Researcher: The surface in question is a patch of helices, strands and loops on Nse1 from Schizosaccharomyces pombe. The binder is an antibody Fv, numbered sequentially along each chain.

Target: MEKERQDGLSDKHKFILQYIMCRTAGVDNEQVRELVQEQYGETATVEDVINELNNSLHNFDFKIKRVQDQLDGRLTLHFQNLSGDPVSQMATPYPPVQIELMRKIIEWIMKCDDYQYSLTTLQIQKLSRKEMGLAPSVIESHLHTFERDGWLRQREGIWTFTNHALAELDAYLHNEYESNLYECNACREIVIAGYVCDCGYCLHVYCCKHLAHVNCINCNTPWANATVIGRW

Starting design: VH: QVQLQQSGPRLVRPSQTLSLTCAISGDSVSSDSAAWSWIRQSPSRGLEWLGRTYYRSKWFNDYAVSVKSRITVNPDTSRNQFTLQLNSVTPEDTALYYCARGYEYVWGSYPFDYWGQGTLVTVSS VL: QSALTQPASVSGSPGQSITISCTGTSSDVGAYNYVSWYQQHPDKAPKVLLYDVSNRPSGVSSRFSGSKSGNTASLTISGLQAEDQADYHCSSYTTSSTLVFGGGTKLTVL

Modeller: All structures and changes in binding here are predictions, with nothing measured. Each trial alters the baseline, the best design so far.

Researcher: What comes of heavy-chain G26->T + Y54->D + V106->E + W107->N with light-chain S96->F?

Modeller: Predicted binding stays equally poor, so the start remains the baseline. Neither design settles reliably on the target, leaving no contacts to compare.

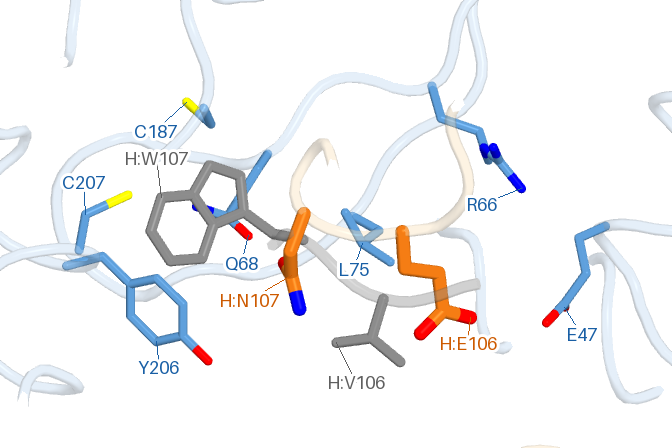
Heavy-chain W107->N + V106->E near target E47, R66, Q68 and C187, with old side chains gray, new ones orange and target residues blue. Each close-up shows one of several predicted models, with close polar atoms joined by dashes; the text goes by what most predictions agree on, which may be fewer bonds.

Researcher: And heavy-chain S57->H + F60->Y + W107->T with light-chain Y32->W + S97->Y?

Modeller: These are predicted to improve binding greatly and form the new baseline. A defined interface appears. Heavy-chain H57 hydrogen-bonds to target H174 and E183, heavy-chain Y60 to target E183, and heavy-chain T107 to target Q68. Light-chain Y97 bonds to the backbone of target A186, while light-chain W32 lies against target A186, Y201, H210, L211 and I217. That largely nonpolar patch plausibly suits a broad indole ring, but no substitution can be credited alone.

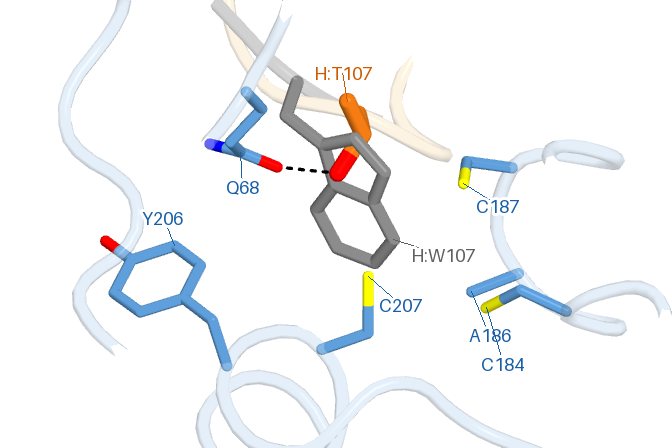
Heavy-chain W107->T near target Q68, A186, C187 and C207.

Researcher: What about heavy-chain D32->E + T107->S?

Modeller: The calculation favors the pair, and both carry forward. The longer heavy-chain E32 keeps the salt bridge to target K63 and adds target K65, though it nears the like-charged target D170. Heavy-chain S107 keeps the hydrogen bond to target Q68 and adds one through its backbone. Either gain could be responsible.

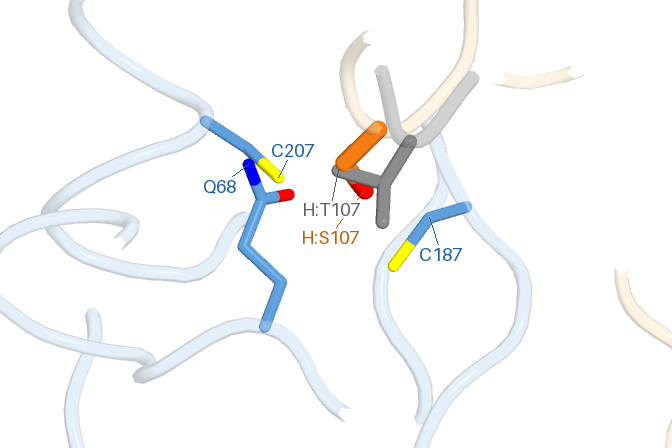
Heavy-chain T107->S beside target Q68, C187 and C207.

Researcher: How does heavy-chain E32->Q + S107->L fare?

Modeller: Expected binding is about the same, and the baseline stands. Glutamine touches target K63 without the salt bridges, and leucine rests on target Q68 without the hydrogen bonds. Heavy-chain H57 also loses its hydrogen bonds. New packing elsewhere may compensate, but the contacts do not clearly explain the tolerance.

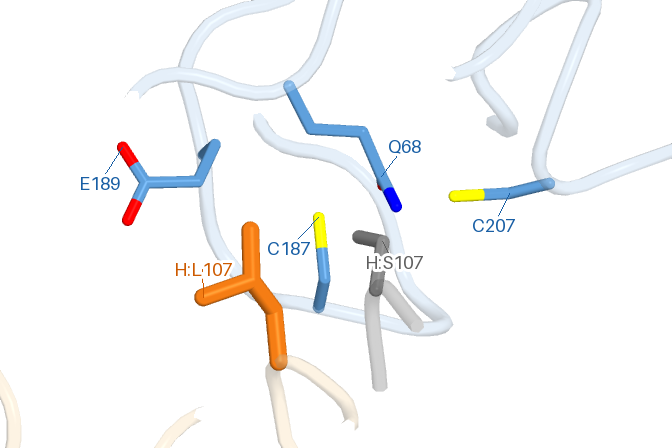
Heavy-chain S107->L beside target Q68, C187, E189 and C207.

Researcher: And heavy-chain E32->D + V106->I?

Modeller: The calculation has no real preference, so neither is kept. Aspartate retains target K63 but loses target K65, and isoleucine meets target H210 as valine does.

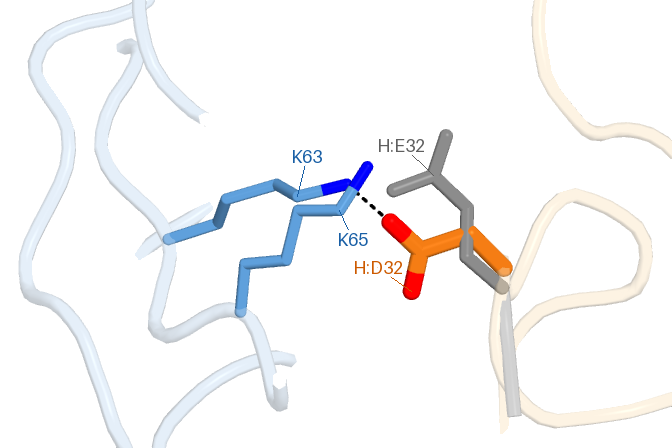
Heavy-chain E32->D with target K63 and K65.

Researcher: Suppose heavy-chain E32->D comes with light-chain T95->R?

Modeller: Predicted binding hardly moves, leaving the baseline intact. The bridge to target K65 goes again. Arginine preserves threonine's contact with target I217 and adds a hydrogen bond to its backbone, with no net benefit for the pair.

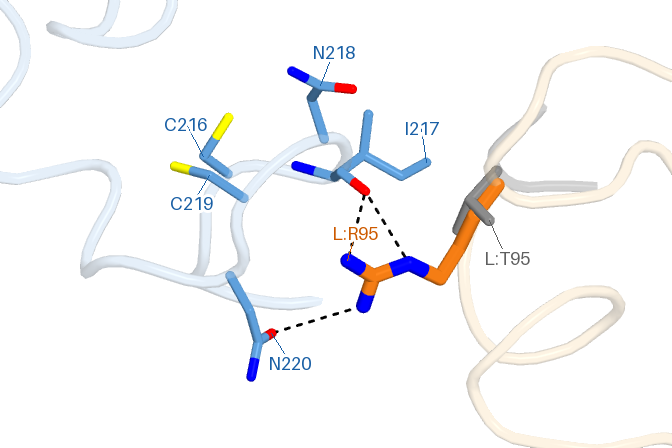
Light-chain T95->R near target C216, I217 and N218.

Researcher: What of heavy-chain E32->D + H57->Y?

Modeller: This is expected to help slightly and becomes the baseline. Tyrosine lies against target H174 but gives up histidine's hydrogen bonds to target H174 and E183, while aspartate bridges only to target K63. These losses leave the small gain unexplained.

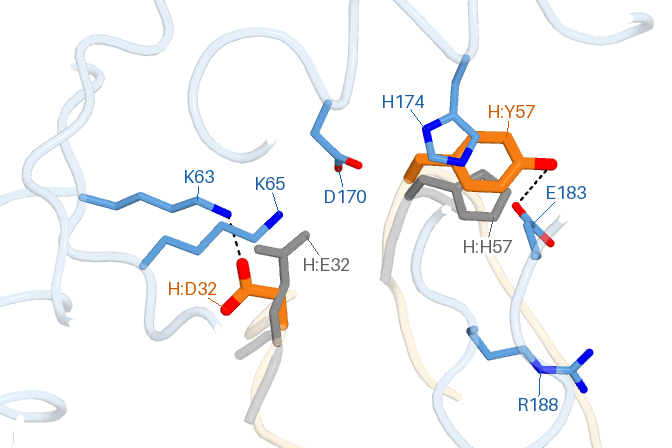
Heavy-chain H57->Y + E32->D with target K63, K65, H174 and E183.

Researcher: And heavy-chain Y57->H + V106->T with light-chain T98->D?

Modeller: They are predicted to make little difference and are dropped. Histidine recovers its bonds to target H174 and E183, and threonine keeps valine's contact with target H210. Light-chain position 98 makes no lasting contact either way.

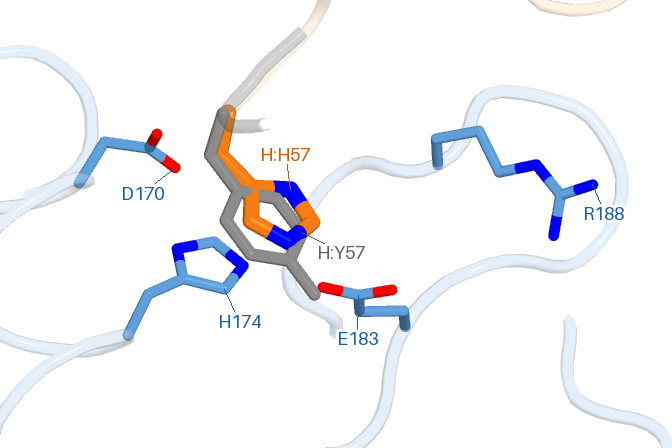
Heavy-chain Y57->H with target D170, H174, E183 and R188.

Researcher: What happens with heavy-chain Y57->H + Y103->W + V106->T?

Modeller: Computed binding is level with the baseline, which stays. Tryptophan leans on target E47 as tyrosine does, suggesting either ring serves. Histidine bonds to target E183, while threonine only grazes target Q68 and H210.

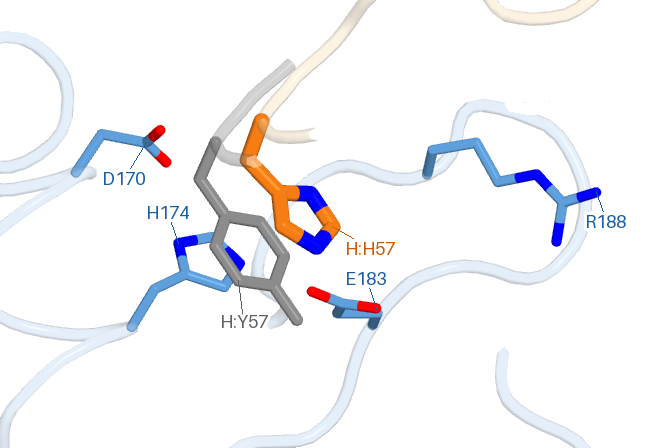
Heavy-chain Y57->H near target H174 and E183.

Researcher: How about heavy-chain R101->T + E104->T with light-chain S58->Y?

Modeller: The set is predicted to impair binding and is discarded. Heavy-chain position 104 loses its backbone hydrogen bond to target R66, and heavy-chain position 101 its faint touch on target N51. Light-chain position 58 remains unengaged. The salt bridge to target K63, a hydrogen bond to target Q68 and a contact with target H210 also disappear. Perhaps the branched threonines reshape the CDR-H3 loop, though their effects cannot be separated.

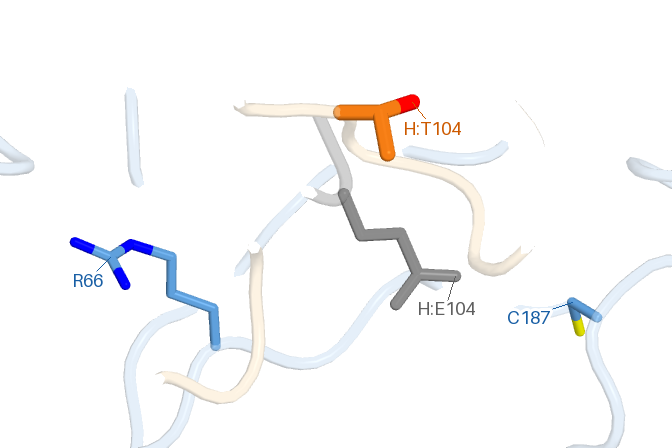
Heavy-chain E104->T with target R66 and C187.

Researcher: And heavy-chain Y57->H + Y105->W + V106->T?

Modeller: No appreciable change in binding is expected, so the baseline holds. Histidine regains its hydrogen bonds and threonine meets target H210. Tryptophan, like tyrosine, only brushes target E47 and R66, so its extra surface seems little used.

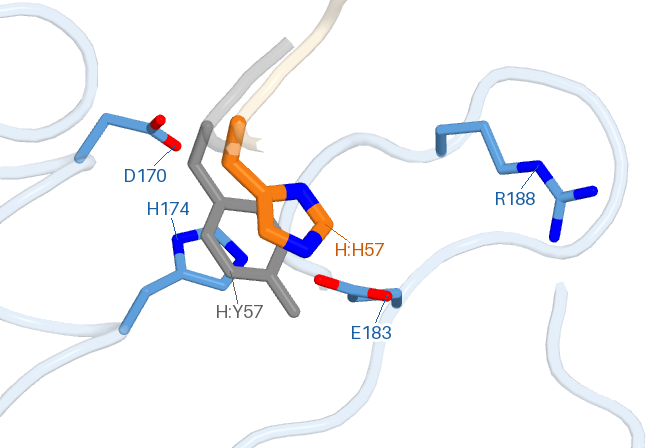
Heavy-chain Y57->H beside target H174, E183 and R188.

Researcher: What about heavy-chain Y57->H with light-chain S58->E?

Modeller: The prediction is again neutral, and neither is adopted. Glutamate reaches target T45, where serine has no stable partner, and histidine bonds to target H174 and E183. Added contacts need not mean better predicted binding.

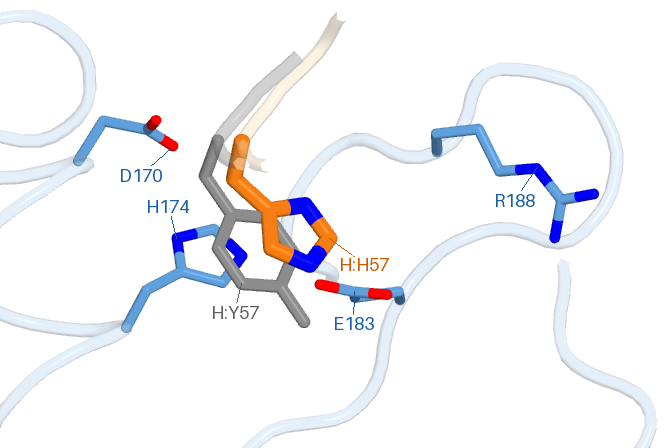
Heavy-chain Y57->H among target D170, H174, E183 and R188.

Researcher: And heavy-chain Y57->H + D62->Y + E104->Q + Y105->W + V106->G?

Modeller: This combination is favored by the calculation and becomes the baseline. Heavy-chain G106 exchanges valine's packing on target H210 for a backbone hydrogen bond to target Q68, while heavy-chain S107 leaves target Q68 and C187 for target H210. Glycine's flexibility may permit that rearrangement. Heavy-chain Q104 keeps the backbone bond to target R66, and heavy-chain W105 remains peripheral.

In the framework, heavy-chain Y62 replaces a salt bridge to target R188 with a hydrogen bond. Nearby, heavy-chain H57 bonds to target E183. Earlier neutral trials include this histidine and tryptophan, which points toward the other three substitutions without isolating any.

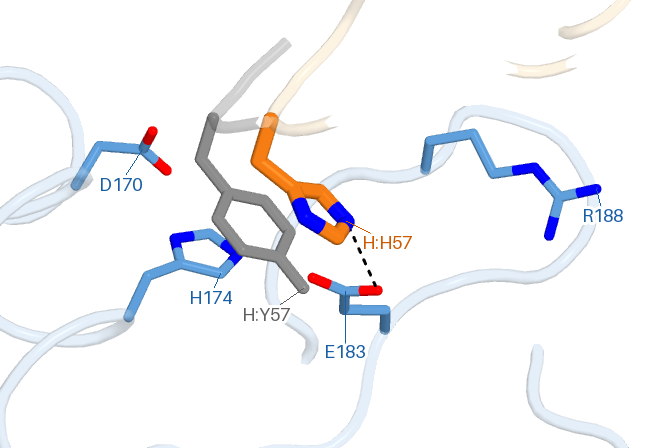
Heavy-chain Y57->H alongside target H174, E183 and R188.

Researcher: What does heavy-chain W105->Y + S107->A do?

Modeller: It is expected to hurt slightly and is not kept. Either ring skims target E47, R66 and L75, and alanine touches target H210 as serine does. Heavy-chain Y114 loses its hydrogen bond to target D48, so the cost may be indirect.

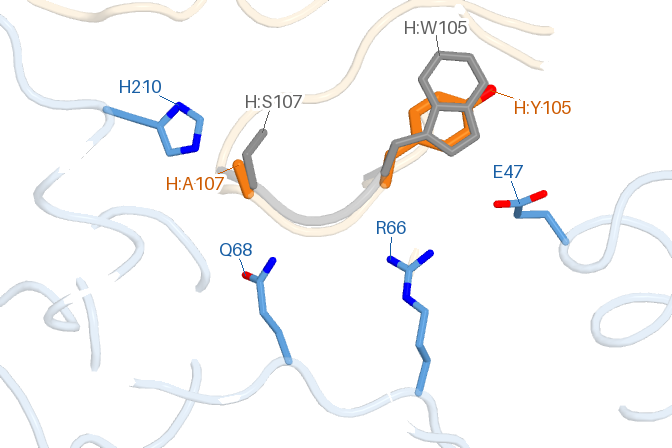
Heavy-chain S107->A + W105->Y with target E47, R66, Q68 and H210.

Researcher: And light-chain W32->F?

Modeller: The calculation strongly disfavors it, so tryptophan stays. Phenylalanine still reaches target L211 and I217 but loses target L203 and H210. Light-chain A31 loses its backbone bond to target H213, and heavy-chain Q104 its bond to target R66. Since this substitution comes alone, the effect is its own: the larger ring probably spans the patch and steadies the wider interface.

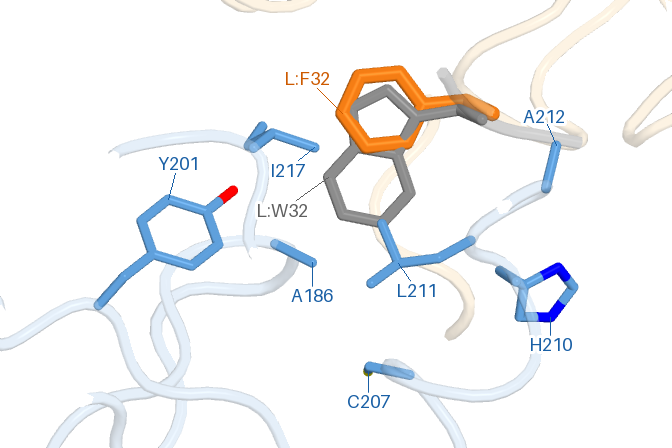
Light-chain W32->F among target Y201, H210, L211 and I217.

Researcher: What about heavy-chain H57->Y + W105->Y?

Modeller: Predicted binding is essentially unchanged, and the baseline remains. Heavy-chain Y57 keeps the packing on target H174 and E183 but lacks histidine's bond to the latter, which heavy-chain Y60 now supplies. Heavy-chain position 105 still makes only glancing contact. That hints that alanine causes the earlier slight loss, without proving it.

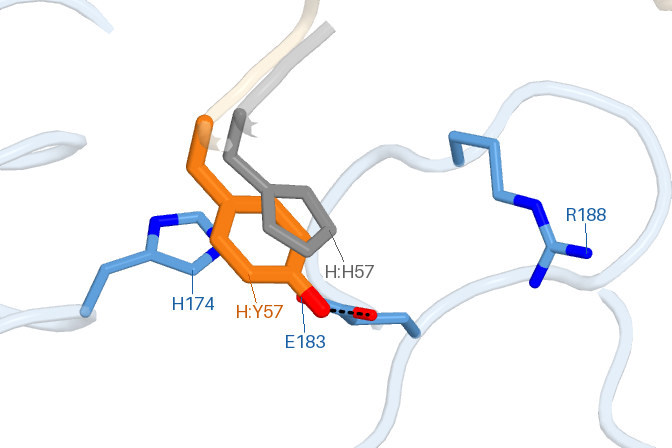
Heavy-chain H57->Y with target H174, E183 and R188.

Researcher: Which design is best overall?

Modeller: The one carrying heavy-chain S57->H + F60->Y + D62->Y + E104->Q + Y105->W + V106->G + W107->S and light-chain Y32->W + S97->Y. It is predicted to bind far better than the start, with a confidently modelled interface.

Final design: VH: QVQLQQSGPRLVRPSQTLSLTCAISGDSVSSDSAAWSWIRQSPSRGLEWLGRTYYRHKWYNYYAVSVKSRITVNPDTSRNQFTLQLNSVTPEDTALYYCARGYQWGSGSYPFDYWGQGTLVTVSS VL: QSALTQPASVSGSPGQSITISCTGTSSDVGAWNYVSWYQQHPDKAPKVLLYDVSNRPSGVSSRFSGSKSGNTASLTISGLQAEDQADYHCSSYTTSYTLVFGGGTKLTVL

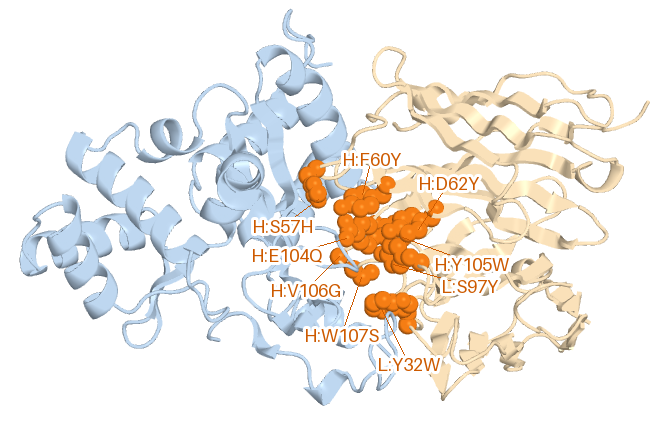
The whole final complex, with the target pale blue, the binder pale orange and side chains differing from the start as orange spheres.

Researcher: So what does this target want from a binder?

Modeller: Most clearly, the predictions favor tryptophan at light-chain 32, covering target L203, H210, L211 and I217. Backbone bonds from light-chain A31 and N33 flank it, and light-chain Y97 holds target A186.

They also favor a heavy-chain CDR-H3 whose backbone reaches target R66 and Q68, best achieved here with heavy-chain Q104, G106 and S107. Heavy-chain 57 accepts histidine or tyrosine against target H174, and heavy-chain Y60 and Y62 engage target R188. An acid at heavy-chain 32 pairs with target K63, though that charge appears dispensable, and heavy-chain 105 tolerates either ring tried.

Above all, the predictions argue against shrinking light-chain W32. More tentatively, they disfavor threonines together at heavy-chain 101 and 104, and alanine at heavy-chain 107.